Interviewer: The starting design is a nanobody against a DUF4440 domain-containing protein from Streptomycetaceae.

Target: MSALMERLTAWAAAERSGDAAALDGLLHQEFRGVGPFGFVLDREQWLRRFADGLHYSEFAFTSDFDIREVTGTAVVIGTQVQSGSYQGRPTDGSFRVTLILTGGPQWRLLGAHLSLRTPPAAPAAAS

Starting nanobody: QVQLVESGGGLVQAGGSLRLSCAASGRTDSILVMGWFRQAPGKEREFVAAIIWSDGSTYYADSVKGRFTISRDNAKNTVYLQMNSLKPEDTAVYYCAAITNPYAAFFGFSGFDYWGQGTQVTVSS

Backbone model:
């Protein structure tokens, strides 16, 4: 497994488990996260999400389209599928995600950009 | 907090047009995103369109792109859905919805936390 793939795996695991301390070690100091409606979280806000009530019951990231690496920079496009809650509200969704990593071979996330995919059929009502 | 009231639904022939309105009241200064969802009988509720309140950026489901237009009137705290070239498969209850929490907005369609009671749109063939 390449150093880049190991870093992506560690990032997905930290997101899934809500491990802000692990995520802190994976983010570049200038990290920015952009949500599917264009709202921007800075590094501190991104790390604070789990303490603020974000909990994933499912989190999967697949690089089913593209990994491009150019001279210490990587751009990864994939699909993020998630289930969970934020302060009691469902956060279920599927997003196209671009990840930007820099400083290879030690790779840190410089950016994450989520975009809305074609709206999925809403999940079946829980009963 | 925030109350949403839809209006403008009705019966229309295929190929026709309707304009839905959604008036917001209460703590309207907290609104970050307004949007429309729809639910046909026996189907899951689905996203239709959204507008970012601060800059007017718009988002559409693929099934309605080019036919539906979301717009806003900030002075009236009202969002509109102009529905053109209507098809029988557009038949549904249309719900207005809002996001008022910046972190909830980060979850896309799941971030909508206020909902109207819905307005029926029926498109006959």
């Amino acid at each position: 497994m390449s150093a880049l793939m190991e870093r992506l795996t560690a990032w997905a695991a930290a997101e899934r488990s809500g491990d802000a301390a692990a995520l802190d070690g994976l983010l570049h100091q200038e990290f920015r996260g952009v949500g599917p409606f264009g709202f921007v979280l800075d590094r501190e806000q991104w790390l604070r999400r789990f303490a603020d009530g974000l909990h994933y019951s499912e989190f999967a990231f697949t690089s089913d389209f593209d990994i491009r690496e150019v001279t210490g920079t990587a751009v990864v496009i994939g699909t993020q599928v998630q289930s969970g809650s934020y302060q009691g509200r469902p956060t279920d969704g599927s997003f196209r995600v671009t990840l930007i990593l820099t400083g290879g071979p030690q790779w840190r996330l410089l950016g994450a950009h989520l975009s809305l995919r074609t709206p999925p059929a809403a999940p079946a009502a829980a009963s | 907090q925030v109350q949403l009231v839809e209006s403008g639904g009705g019966l229309v022939q295929a190929g026709g047009s309707l304009r839905l309105s959604c008036a917001a009241s209460g703590r309207t200064d907290s609104i970050l995103v307004m949007g429309w969802f729809r639910q046909a009988p026996g189907k899951e509720r689905e996203f239709v369109a959204a507008i970012i309140w601060s800059d007017g950026s718009t988002y559409y489901a693929d099934s309605v792109k080019g036919r539906f237009t979301i717009s806003r009137d900030n002075a009236k705290n009202t969002v509109y859905l102009q529905m053109n070239s209507l098809k029988p498969e557009d038949t549904a209850v249309y719900y207005c919805a809002a996001i008022t929490n910046p972190y909830a907005a980060f979850f896309g369609f799941s971030g909508f936390d206020y909902w109207g009671q819905g307005t029926q749109v029926t498109v006959s063939s």

How does it sit?

Designer: Numbering each chain sequentially, binder Val33 in CDR1 and Ile52 in CDR2 rest against target Phe37 and Phe39. From CDR3, Tyr103, Phe106 and Phe107 cover a surface that includes target Leu41, Trp46 and Tyr86. All structures and outcomes here are computed predictions, untested by experiment.

Interviewer: What happens with p.Tyr59Gln in CDR2 and p.Ser110His in CDR3?

Designer: Computed binding goes down, so the start remains the running best. Binder Tyr59 and Ser110 originally hydrogen-bond to the backbones of target Phe37 and Asp92, respectively. Either bond could be disturbed, but the variant cannot be placed reliably.

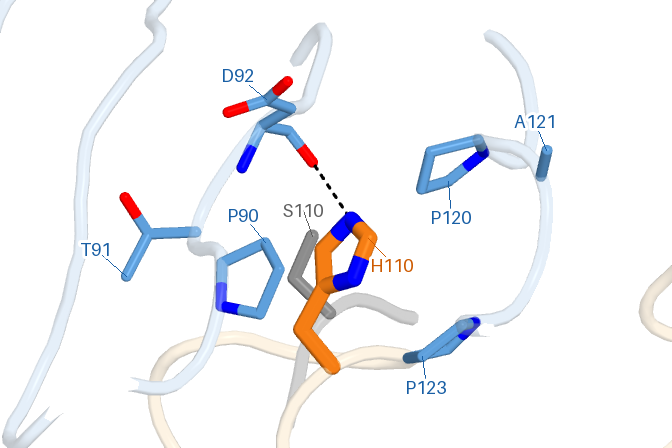
The p.Ser110His substitution near target Thr91 and Asp92, with the old side chain gray, the new one orange and target residues blue. Throughout, dashed lines are the polar contacts of just the one model drawn; the description keeps to bonds found in a majority of the models.

Interviewer: And p.Ala104Ser with p.Phe109Pro, both in CDR3?

Designer: A predicted gain, and both carry forward. Binder position 104 only grazes the target either way. Proline keeps contact with target Phe37 and Leu116 but gives up Pro119 and Pro120, while binder framework residue Phe47 now reaches target Phe37. Proline may steady the loop, though neither substitution can be credited alone.

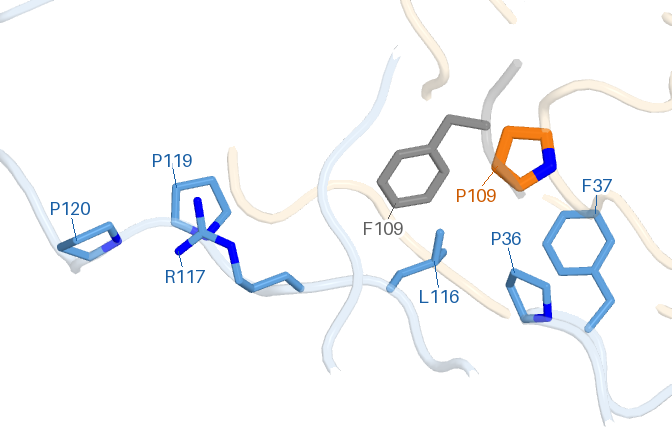
The p.Phe109Pro substitution beside target Phe37, Leu116, Pro119 and Pro120.

Interviewer: What about p.Ile52Val in CDR2?

Designer: The predicted effect is neutral, and the running best stands. Valine, one carbon smaller, keeps target Phe39 but loses Phe37, suggesting that this particular contact is dispensable.

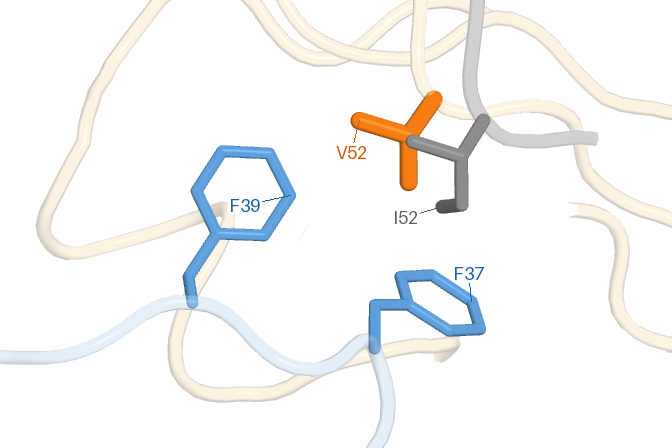
The p.Ile52Val substitution beside target Phe37 and Phe39.

Interviewer: How do p.Tyr103Asn, p.Phe107Gln and p.Asp113Phe fare in CDR3?

Designer: They bring a large predicted loss and are dropped. In the running best, Tyr103 lies against target Leu41 and Gln45, Phe107 meets target Arg49 and Tyr86, and Asp113 brushes target Arg89. The new contacts are uncertain, but trading two rings for amides plausibly removes useful packing.

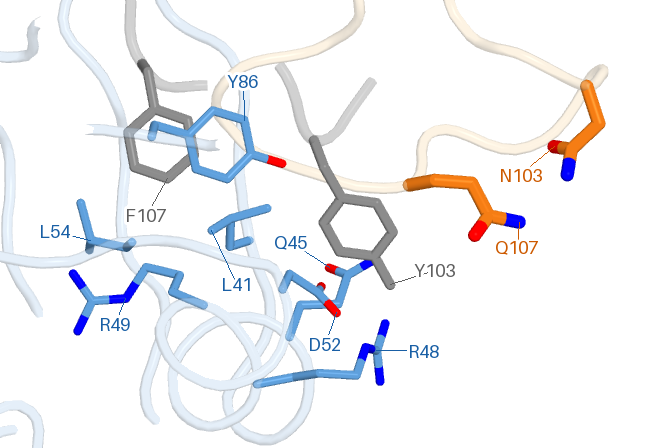
The p.Phe107Gln and p.Tyr103Asn substitutions, overlaid on the earlier pose near target Leu41, Arg49 and Tyr86.

Interviewer: Take p.Leu32Gln in CDR1, with p.Tyr103Asp and p.Ala105Leu in CDR3.

Designer: Computed binding falls sharply, so none is kept. Binder Leu32 and Ala105 normally touch target Phe39, and Tyr103 covers target Leu41. No dependable pose emerges. Polar groups may suit this greasy patch poorly, or leucine may crowd it.

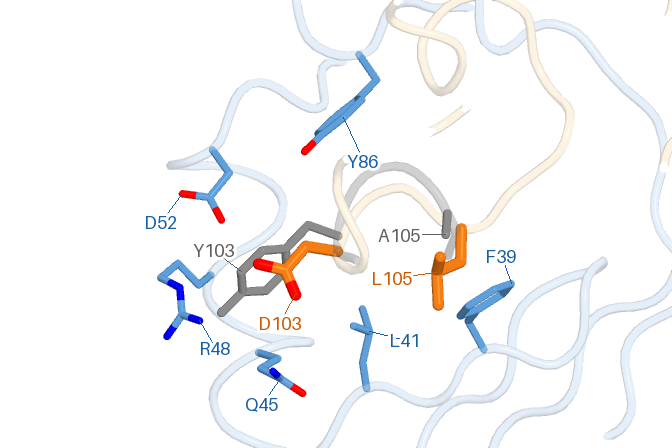
The p.Tyr103Asp and p.Ala105Leu substitutions, overlaid on the earlier pose near target Phe39, Leu41 and Gln45.

Interviewer: What does p.Phe106Met do in CDR3?

Designer: It is expected to enhance affinity and joins the running best. Methionine retains the ring's contacts with target Val34, Gly35, Leu41 and Trp46 and adds Phe39. Binder Ser104 also gains a hydrogen bond to target Arg89. A flexible hydrophobic chain may fit this version of the loop better.

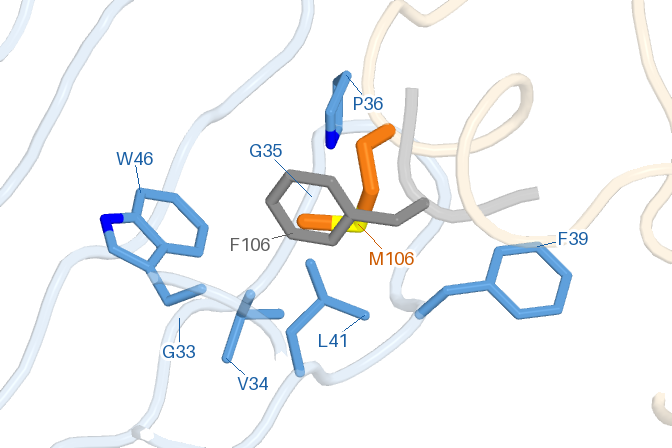
The p.Phe106Met substitution among target Val34, Gly35, Phe39, Leu41 and Trp46.

Interviewer: And p.Ser104Trp, p.Met106Asn and p.Ser110Met in that loop?

Designer: The predicted effect is strongly negative, and the running best is unchanged. With no trustworthy placement, the cause is an inference: asparagine brings polarity to a hydrophobic site, while replacing the serines endangers hydrogen bonds to target Arg89 and Asp92.

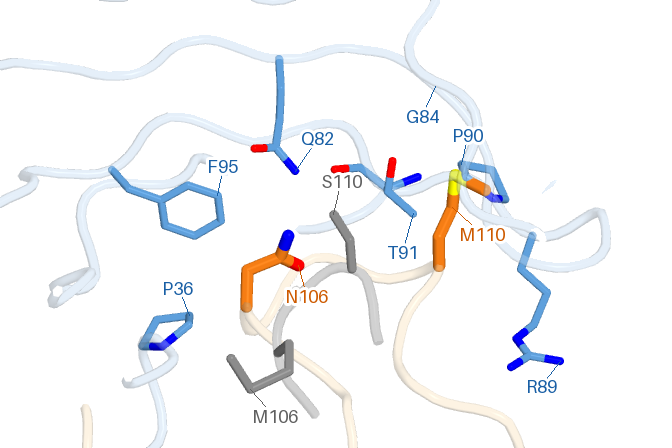
The p.Met106Asn and p.Ser110Met substitutions, overlaid on the earlier pose near target Pro36, Arg89 and Thr91.

Interviewer: What about p.Gly108Asn, also in CDR3?

Designer: A large predicted loss, so glycine stays. It only skims target Pro36 and Phe37, and the variant's pose is unresolved, so contacts don't explain this. The loop may need glycine's small size or backbone freedom.

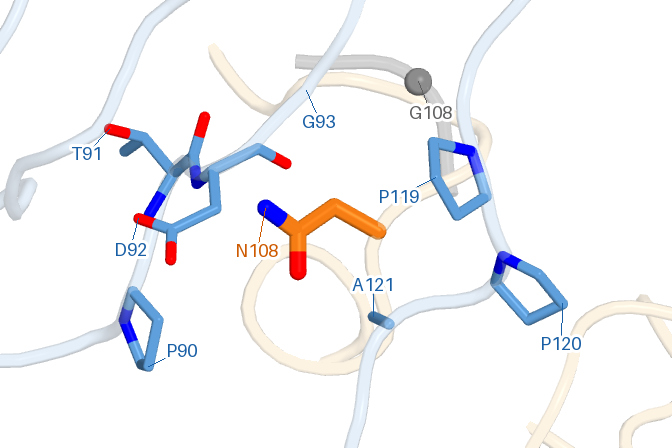
The p.Gly108Asn substitution, overlaid on the earlier pose near target Thr91, Asp92 and Pro119.

Interviewer: How about p.Val33Ser in CDR1 with p.Phe107Trp in CDR3?

Designer: The pair is expected to reduce affinity greatly and is discarded. Binder Val33 sits against target Phe37 and Phe39, and Phe107 against target Leu54, Tyr86 and Thr91. The new arrangement is unclear. Serine may sacrifice hydrophobic contact, or tryptophan may be too bulky.

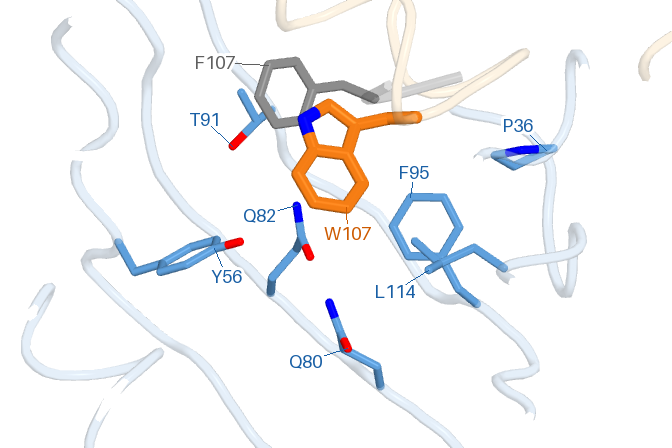
The p.Phe107Trp substitution near target Tyr56, Gln82, Thr91 and Phe95.

Interviewer: And p.Val33Tyr and p.Phe107Lys, plus p.Phe112Ser in CDR3?

Designer: Computed binding drops steeply, and none carries forward. All three original side chains are hydrophobic, with binder Phe112 resting on target Phe37. Losing two rings could strip away packing, and tyrosine could crowd valine's place, but no reliable pose confirms either.

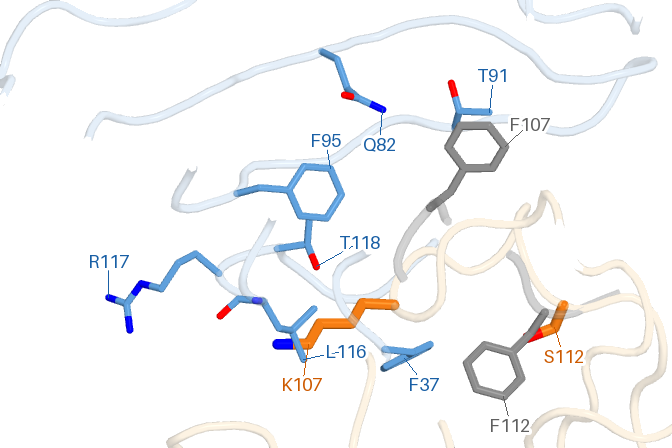
The p.Phe107Lys and p.Phe112Ser substitutions, overlaid on the earlier pose near target Phe37, Thr91 and Leu116.

Interviewer: What comes of p.Pro102Ile in CDR3?

Designer: The predicted effect is positive, making this the running best. Proline has no consistent target contact, whereas isoleucine reaches target Phe39 and Leu41. That hydrophobic coverage apparently outweighs binder Tyr59 losing target Leu116 and binder Met106 losing target Phe39.

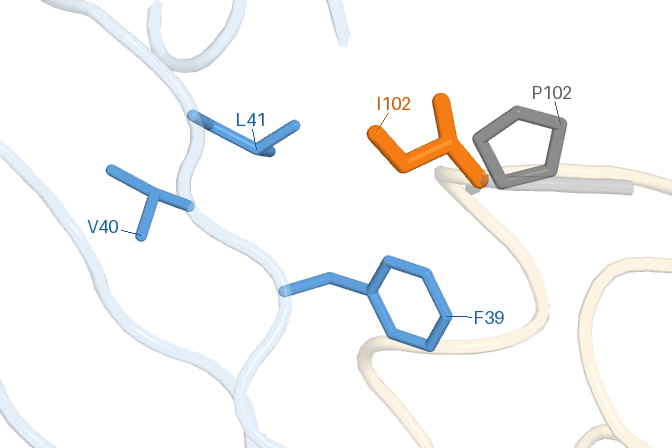
The p.Pro102Ile substitution beside target Phe39, Val40 and Leu41.

Interviewer: And next door, p.Asn101Asp?

Designer: Computed binding is about level, so asparagine stays. Both residues hydrogen-bond to target Tyr86, though aspartate loses the accompanying packing. Binder Tyr103 gains a hydrogen bond to target Arg48 and loses contact with target Asp52. These changes may cancel out.

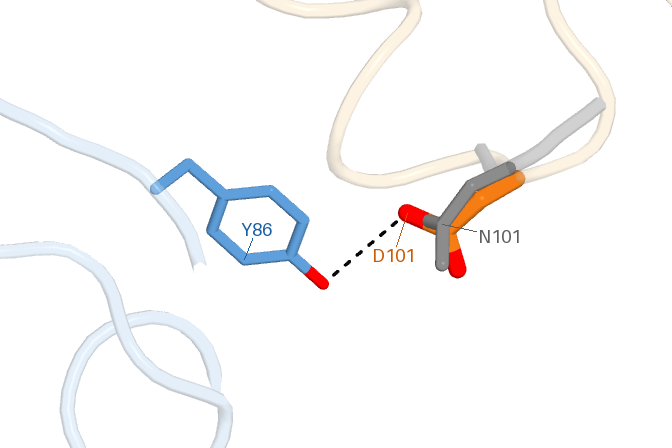
The p.Asn101Asp substitution beside target Tyr86.

Interviewer: What about p.Ala105Gln with p.Ser110Gly in CDR3?

Designer: The predicted loss is large, and neither is retained. The variant has no convincing pose. Glutamine may be too long where alanine meets target Phe39, and glycine removes a side chain from the contact with target Thr91 and Asp92.

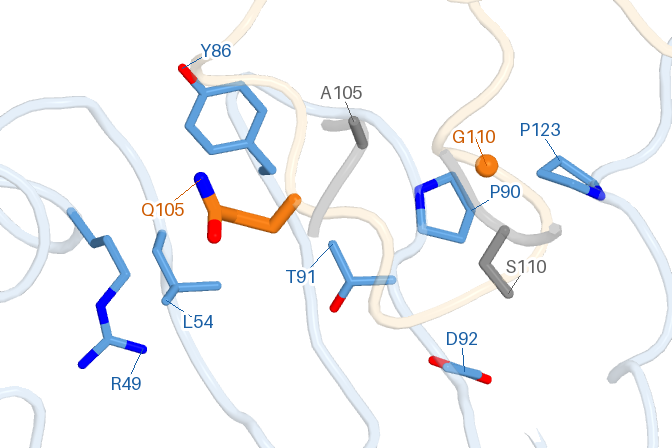
The p.Ala105Gln and p.Ser110Gly substitutions, overlaid on the earlier pose near target Tyr86, Thr91 and Asp92.

Interviewer: Suppose p.Ile52Val returns, with p.Ala105Ser and p.Met106Phe.

Designer: Computed binding goes up, and all three enter the running best. Methionine at this stage touches target Gly35, Leu41 and Trp46; phenylalanine adds Gly33, Val34, Phe39 and Val40. Serine keeps alanine's contact with target Phe39, while binder Val52 and Pro109 lose target Phe37. Since methionine is favored earlier, the preference at binder position 106 may depend on its neighbors, or the accompanying substitutions may supply the gain.

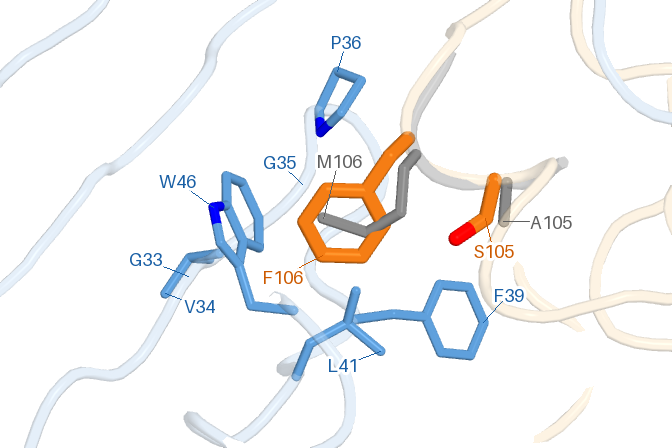
The p.Met106Phe and p.Ala105Ser substitutions among target Gly33, Val34, Phe39, Leu41 and Trp46.

Interviewer: How does p.Tyr59Leu fare in CDR2?

Designer: Predicted affinity is essentially unchanged, so tyrosine stays. Leucine keeps target Phe37 and adds Leu116, suggesting that a nonaromatic hydrophobic group serves about as well here.

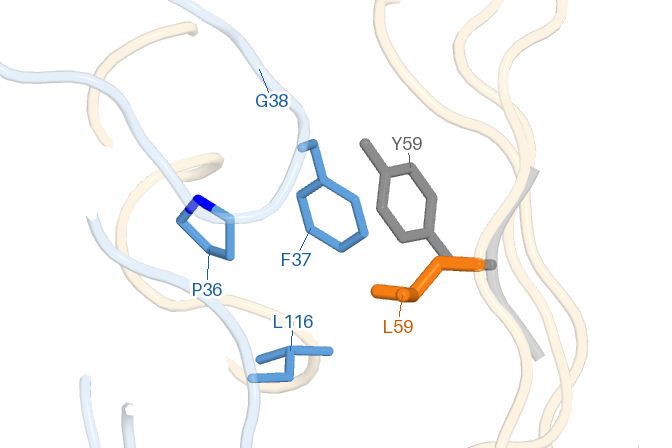
The p.Tyr59Leu substitution beside target Phe37 and Leu116.

Interviewer: And p.Ile102Val, p.Ser105Phe and p.Asp113Glu in CDR3?

Designer: They are expected to reduce affinity substantially and are set aside. Their contacts cannot be assigned with confidence. Valine may cover target Phe39 and Leu41 less fully, phenylalanine may not fit serine's space against target Phe39, and glutamate may upset aspartate's salt bridge with target Arg89.

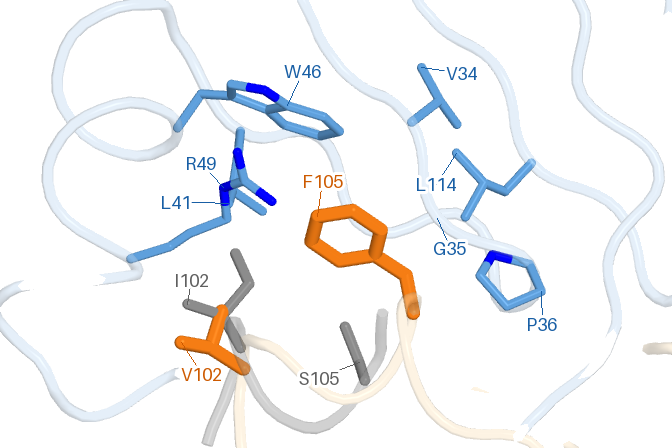
The p.Ser105Phe and p.Ile102Val substitutions, overlaid on the earlier pose near target Val34, Leu41 and Trp46.

Interviewer: Which design is best overall?

Designer: The one carrying p.Ile52Val, p.Pro102Ile, p.Ala104Ser, p.Ala105Ser and p.Phe109Pro. It shows a large predicted gain over the start, with a confidently modelled interface.

Final nanobody: QVQLVESGGGLVQAGGSLRLSCAASGRTDSILVMGWFRQAPGKEREFVAAIVWSDGSTYYADSVKGRFTISRDNAKNTVYLQMNSLKPEDTAVYYCAAITNIYSSFFGPSGFDYWGQGTQVTVSS

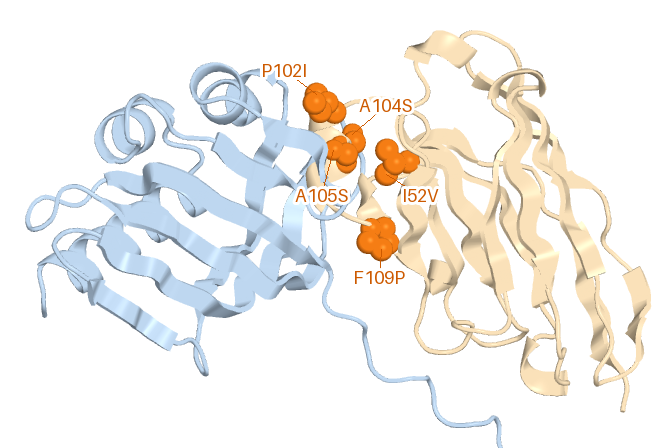
The final complex, with the target pale blue, the binder pale orange and side chains that differ from the start as orange spheres.

Interviewer: So what does this target want from a binder?

Designer: The predictions favor hydrophobic coverage of target Phe37, Phe39 and Leu41, supplied by binder residues including Val33, Ile102 and Phe112, with phenylalanine or methionine at 106 reaching target Trp46. The favored binders keep aromatic Tyr103 and Phe107 near target Tyr86, along with polar links from Asn101 to target Tyr86, Ser110 to the backbone of target Asp92, and Asp113 to target Arg89. Binder position 52 accepts isoleucine or valine, 59 tyrosine or leucine, and 101 asparagine or aspartate.

Within CDR3, the predictions also favor alanine or serine at 105, glycine at 108, and Pro109 together with Ser104. They argue against asparagine at 108, bulk at 105, replacing Ser110, and putting polar or charged groups in place of the main hydrophobic contacts. Only the warning about 108 rests on an isolated substitution; the others are inferred from combinations.